Interviewer: How does a binder cover a surface where hydrophobic patches lie among charged side chains? Our target is the EH domain of Increased rDNA silencing protein 4 from Pyricularia oryzae.

Target sequence: ERRRYEALWASNRGLLLPPKDGGVGQQHQQQQPEDLVANVVVRDLWSRSRLPHDELAEVWDLVDLGRRGSLSKEEFVVGMWLIDMRLRGRKIPPRVSQSVWDSVKGL

Starting 68-residue minibinder: SRRRRIWLRFLRLQLQQIQEMLAILRRQLANPGAYSARERRRIRAQIALLRRWRREVRRDMAEVAAEN

Designer: Its first helix runs from target Asp54 and Asp61, past Trp60 and Val40, to the Leu16 loop; its second meets target Leu16, Val40 and Arg43. All structures and outcomes here come from computational prediction, with no laboratory measurement. Each design modifies the incumbent, the best binder so far.

Interviewer: What do Ile6Lys and Val57Phe do?

Designer: Ile6 rests on target Ala57 and Asp61; Val57 grazes target Arg43. Predicted affinity is slightly lower. No reliable pose emerges, so lost hydrophobic packing is only a possible cause.

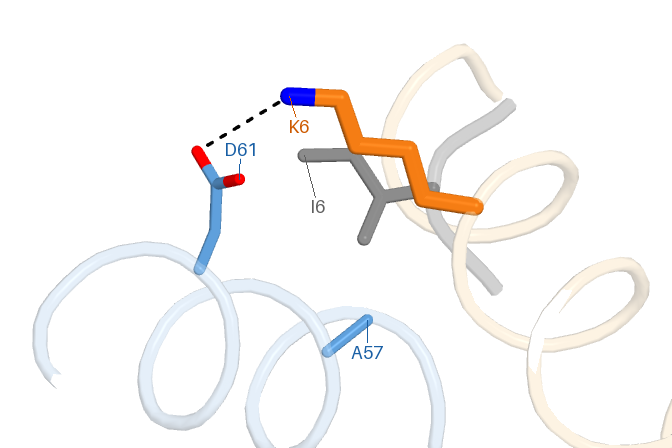
Ile6Lys near target Ala57 and Asp61, with the old side chain gray, the new orange and target residues blue. These views use one predicted model apiece and draw its polar contacts as dashes; some don't hold up in repeat predictions, and the text doesn't count them.

Interviewer: And Leu13Tyr with Ile18Gly?

Designer: Leu13 brushes target Asn39, and Ile18 covers target Val40. The modelled interaction gets weaker, with no dependable pose. Glycine may both uncover the valine and loosen the helix.

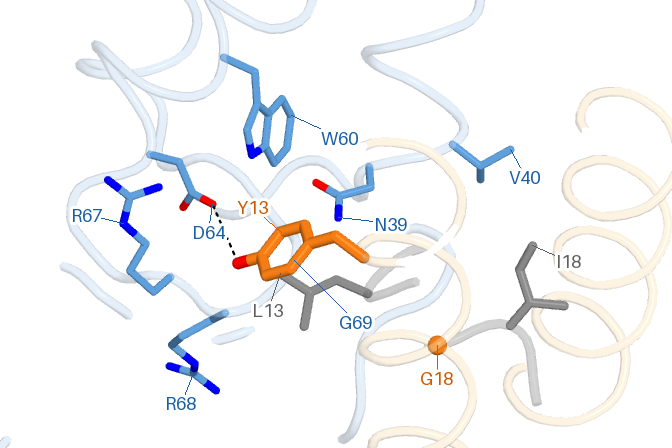
Leu13Tyr and Ile18Gly near target Asn39, Val40 and Trp60.

Interviewer: Trp7Arg with Gln14Glu?

Designer: Trp7 lies against target His53 and Ala57, Gln14 against target Asn39, Val40 and Arg43. The calculation disfavors the pair. Placement is uncertain, but partly burying new charges could be costly.

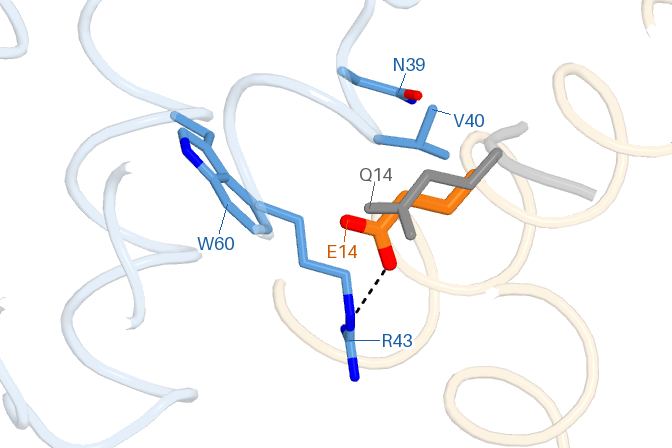
Gln14Glu near target Asn39, Val40 and Arg43.

Interviewer: What about Arg2His, Tyr35His and Trp53Leu?

Designer: Arg2 skims target Asp61, loop residue Tyr35 has no steady partner, and Trp53 spans target Leu16, Val40, Val41 and Asp44. Predicted affinity is about unchanged. Neither histidine holds a contact, and leucine keeps only Val40, suggesting a smaller hydrophobe can suffice.

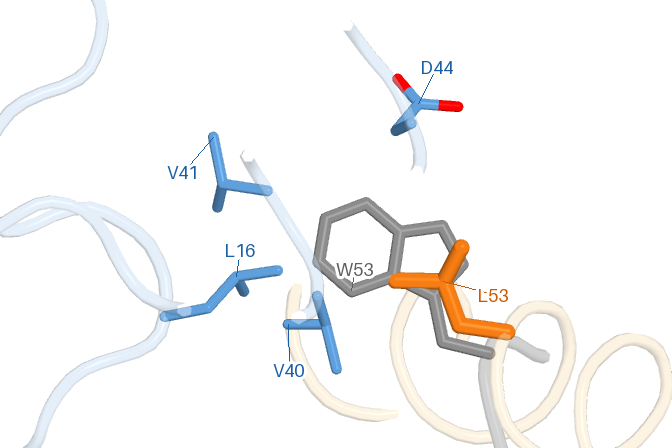
Trp53Leu near target Leu16, Val40, Val41 and Asp44.

Interviewer: Ile6Phe with Trp53Asp?

Designer: These replace the packing on target Ala57 and around target Val40. The modelled interaction weakens, leaving the pose unresolved. Aspartate plausibly suits neither the hydrophobic patch nor neighboring target Asp44.

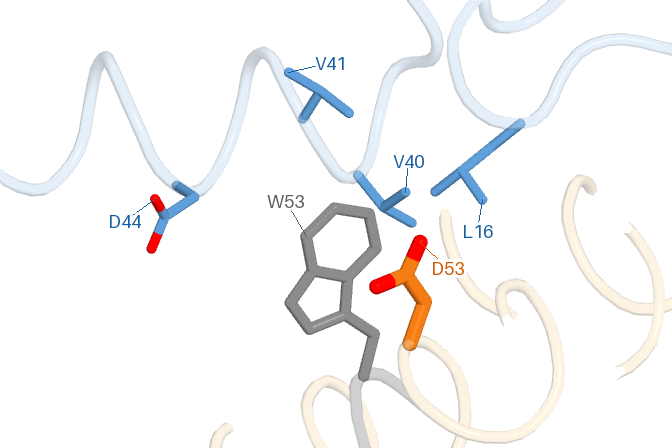
Trp53Asp near target Leu16, Val40 and Asp44.

Interviewer: Arg3Asn, Gln46Ala and Val57Glu?

Designer: Arg3 forms salt bridges with target Asp54 and Glu58, Gln46 meets target Leu16, and Val57 borders target Arg43. Predicted affinity is lower. Losing those bridges may matter, though there is no trustworthy pose to check.

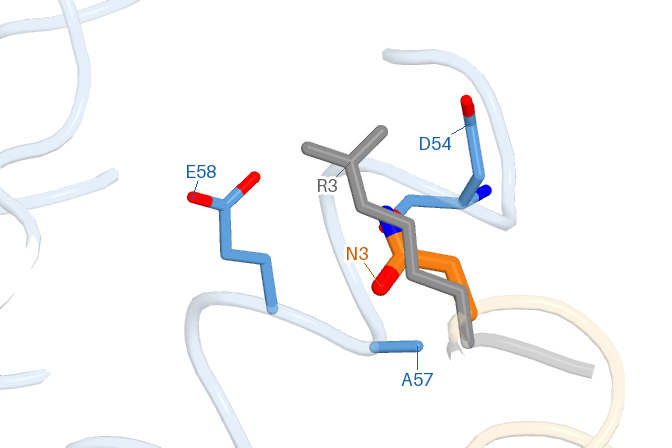
Arg3Asn near target Asp54 and Glu58.

Interviewer: How do Gln28Phe and Gln46Thr fare?

Designer: Gln28 just reaches target Pro19, while Gln46 leans on target Leu16. The calculation has no real preference, so the incumbent stays. Both replacements touch those partners lightly, suggesting peripheral positions.

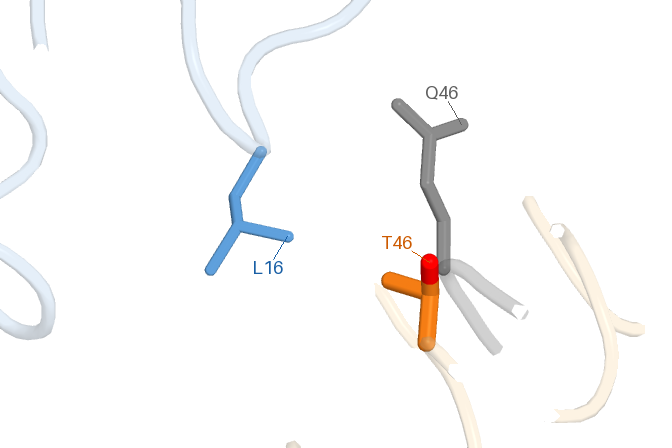
Gln46Thr beside target Leu16.

Interviewer: Ile18Tyr with Tyr35Arg?

Designer: Of the old residues, only Ile18 has a steady partner, target Val40. This design is disfavored by the calculation and cannot be placed reliably. Tyrosine may be too bulky there.

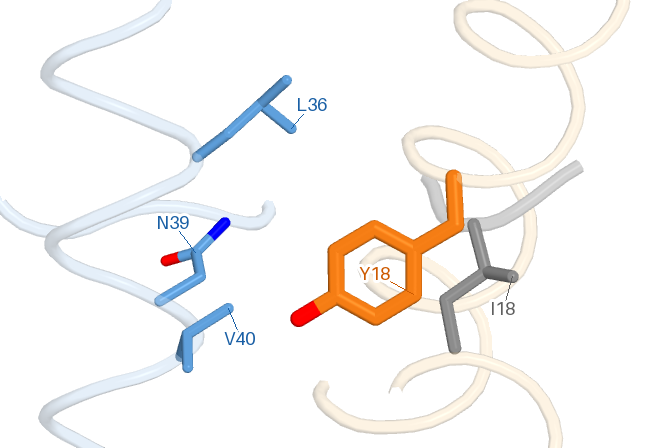
Ile18Tyr near target Leu36, Asn39 and Val40.

Interviewer: Ile6Trp, Phe10Lys and Leu13His?

Designer: Phe10 sits on target Trp60, between Ile6 on target Ala57 and Leu13 near target Asn39. The modelled interaction gets weaker. The pose is unclear; losing aromatic packing is one plausible reason.

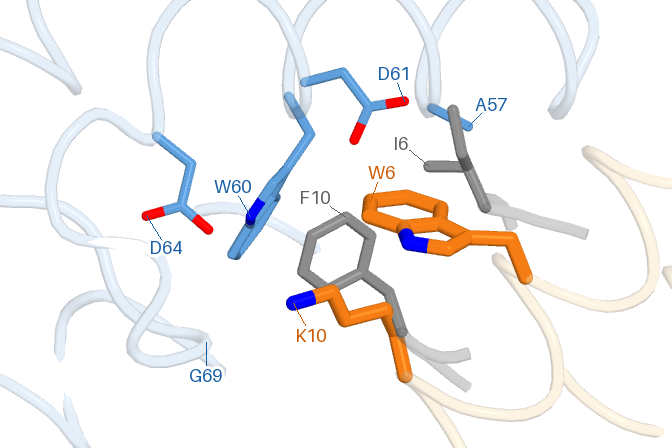
Phe10Lys and Ile6Trp near target Ala57, Trp60 and Asp61.

Interviewer: Trp7Gln with Tyr35Lys?

Designer: Trp7 contacts target His53 and Ala57; Tyr35 contacts nothing steadily. Predicted affinity is far higher, and this becomes the incumbent. Gln7 meets target Asp54 and Ala57, while Lys35 remains unengaged. Binder Leu13 gains target Trp60, and binder Gln17 hydrogen-bonds to the target's Val40 backbone. A slimmer polar residue at 7 may let the helix settle, though neither substitution is isolated.

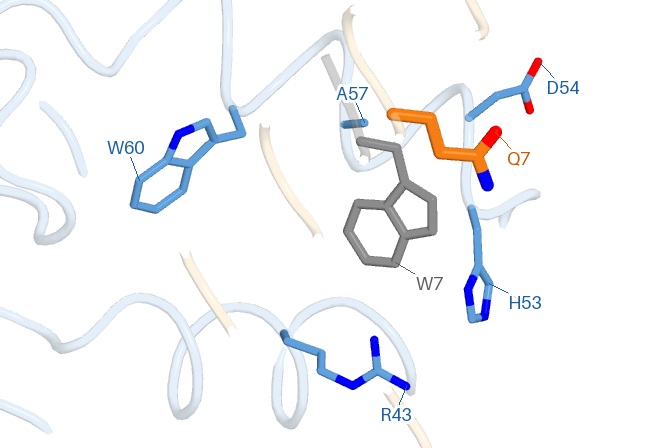
Trp7Gln near target His53, Asp54 and Ala57.

Interviewer: From there, Gln7Asn and Trp53Met?

Designer: Gln7 touches target Asp54 and Ala57; Trp53 covers target Leu16, Val40 and Asp44. The calculation disfavors the change. Asparagine keeps both partners, but methionine retains only Val40, and binder Arg9 loses its bridge to target Asp61. Since leucine is tolerated at 53, reduced packing there may not be the whole explanation.

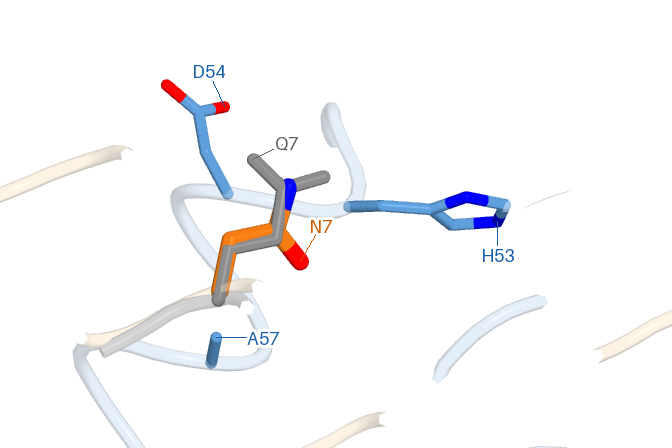
Gln7Asn near target Asp54 and Ala57.

Interviewer: Phe10Trp, Gln14Asn and Glu20Thr?

Designer: Phe10 contacts target Ala57 and Trp60, Gln14 touches target Val40 and hydrogen-bonds to target Arg43, and Glu20 lacks a steady partner. The modelled interaction gets slightly stronger, so all three carry forward. Trp10 additionally reaches target Asn39, Val42 and Arg43, Asn14 hydrogen-bonds to that Asn39, and Thr20 stays free. The larger ring and shorter amide may complement each other.

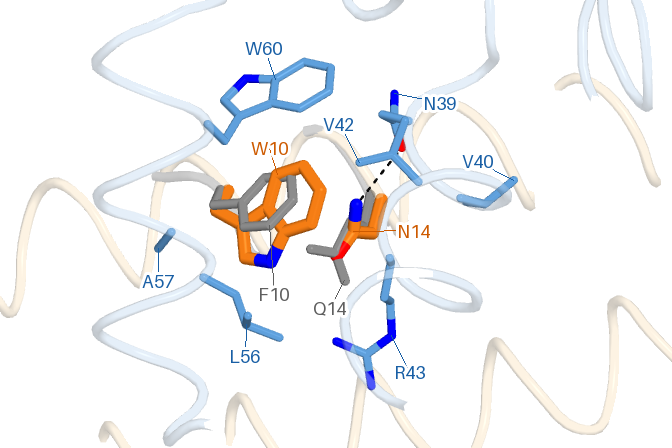
Phe10Trp and Gln14Asn near target Asn39, Arg43 and Trp60.

Interviewer: Leu13Met with Asp60Gln?

Designer: Leu13 touches target Trp60 and makes a backbone hydrogen bond with target Asn39; Asp60 pairs with target Arg43. Predicted affinity hardly moves, and neither is kept. Met13 reaches target Gly69, and Gln60 trades the salt bridge for hydrogen bonds to target Arg43 and His53. Binder Trp10 loses some packing, perhaps offsetting the gains.

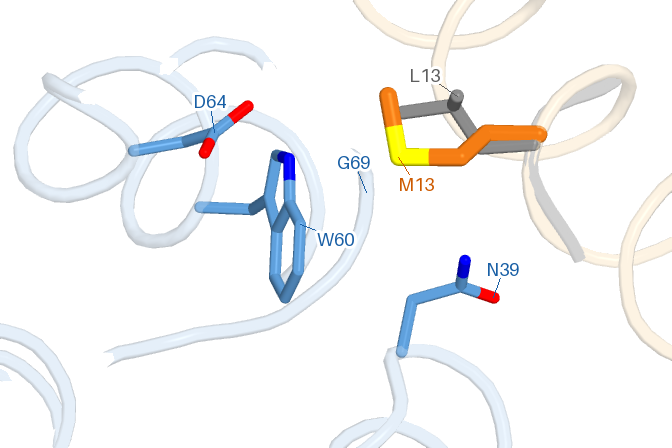
Leu13Met near target Asn39, Trp60 and Gly69.

Interviewer: Gln17His with Asp60Glu?

Designer: Gln17 lies along target Ala38, Asn39 and Val40, hydrogen-bonding to the latter two; Asp60 bridges to target Arg43. The calculation favors this pair, making it the incumbent. His17 keeps the packing and bonds to the target's Leu16 backbone. Glu60 keeps the bridge and adds a hydrogen bond to target His53, probably through its extra length. Either could account for the gain.

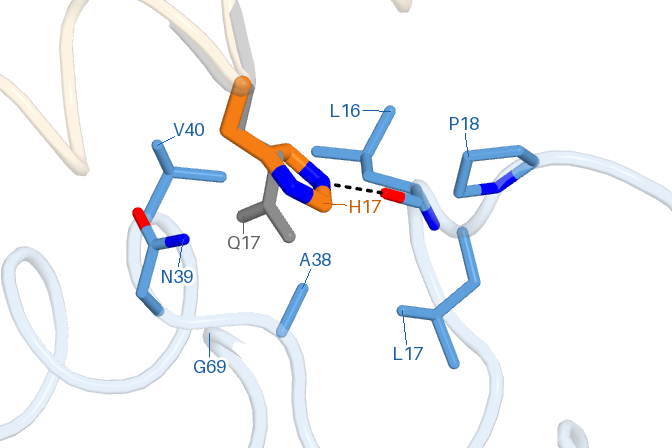
Gln17His near target Leu16, Ala38, Asn39 and Val40.

Interviewer: What of Trp10Ile, Leu50Tyr and Glu56Asp?

Designer: Trp10 spans target Asn39, Arg43, Ala57 and Trp60; Leu50 meets target Leu16, and Glu56 grazes target Arg43. Predicted affinity falls. Asp56 stays marginal and Tyr50 bonds to the Leu16 backbone, but Ile10 loses Asn39 and Arg43, suggesting it underfills the space.

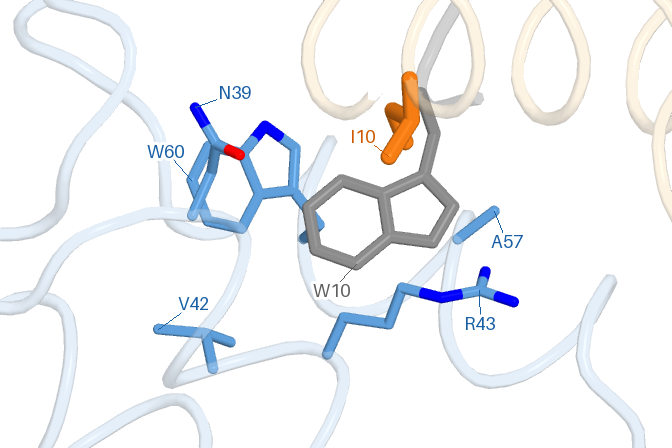
Trp10Ile near target Asn39, Arg43, Ala57 and Trp60.

Interviewer: His17Gln with Trp53Arg?

Designer: Both old residues contact target Leu16 and Val40. The modelled interaction is weaker. Gln17 regains its earlier backbone bonds and Arg53 pairs with target Asp44, yet neither holds Leu16. The salt bridge may not repay the lost hydrophobic cover.

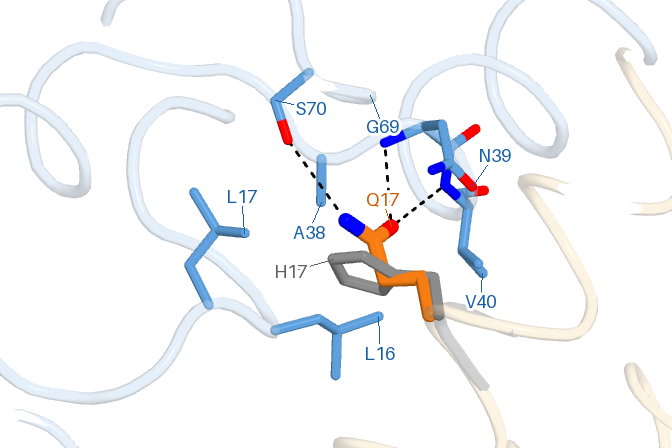
His17Gln near target Leu16, Asn39, Val40 and Ser70.

Interviewer: Val57Glu with Glu60Ser?

Designer: Val57 now rests on target Arg43, while Glu60 engages both that arginine and target His53. The calculation disfavors these substitutions. Glu57 takes over the bridge, Ser60 scarcely reaches either partner, and binder Trp10 and Leu13 lose packing. The acid's location seems to matter.

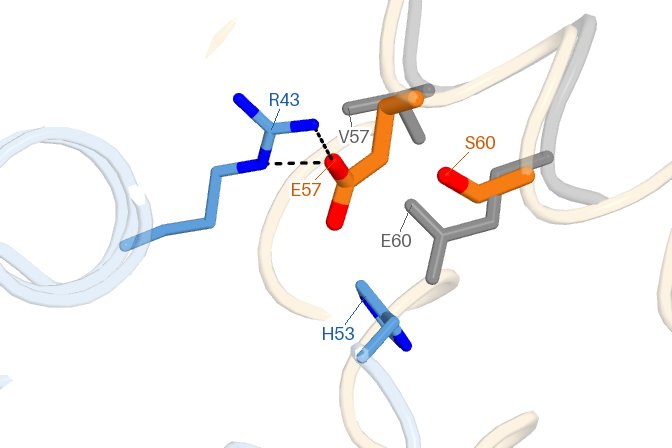
Glu60Ser and Val57Glu near target Arg43 and His53.

Interviewer: Arg2Asn, Gln46Tyr and Val57Asp?

Designer: Arg2 brushes target Asp61, Gln46 meets target Leu16, and Val57 lies against target Arg43. Predicted affinity drops. Asn2 is unengaged, Tyr46 keeps Leu16, and Asp57 bridges to Arg43. Binder Trp10, Leu13 and Asn14 each lose a contact with target Asn39, which may outweigh the bridge and a new backbone bond from Leu13.

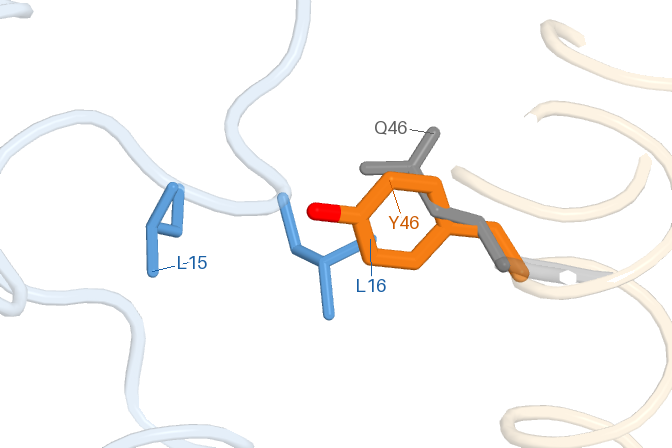
Gln46Tyr near target Leu15 and Leu16.

Interviewer: Which design is best overall?

Designer: The incumbent carrying Trp7Gln, Phe10Trp, Gln14Asn, Gln17His, Glu20Thr, Tyr35Lys and Asp60Glu. Its interface is confidently modelled, and its predicted affinity is far above the starting design's.

Final sequence: SRRRRIQLRWLRLNLQHIQTMLAILRRQLANPGAKSARERRRIRAQIALLRRWRREVRREMAEVAAEN

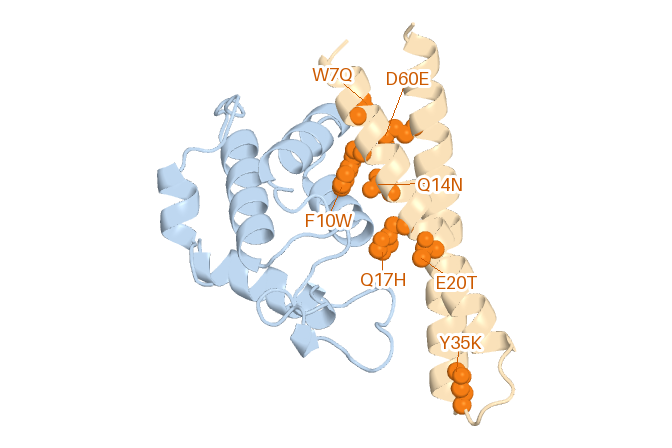
The final complex, with the target pale blue, the binder pale orange and side chains differing from the start as orange spheres.

Interviewer: What does this target want from a binder?

Designer: The predictions favor a hydrophobic core: tryptophan at binder position 10 and leucine at 13 against target Trp60, with isoleucine at 18 and tryptophan or leucine at 53 over target Val40. Around it they favor glutamine at 7, asparagine at 14 for target Asn39, and histidine at 17 for the target's Leu16 backbone. Binder Arg3 and Arg9 pair with target Asp54 and Asp61, and binder Glu60 reaches target Arg43 and His53.

They disfavor designs with lysine or isoleucine at 10, glycine or tyrosine at 18, a replacement for Ile6, a charge at 53 or an acid at 57, even where a new salt bridge forms. Because the substitutions come in groups, each single-position preference remains an inference.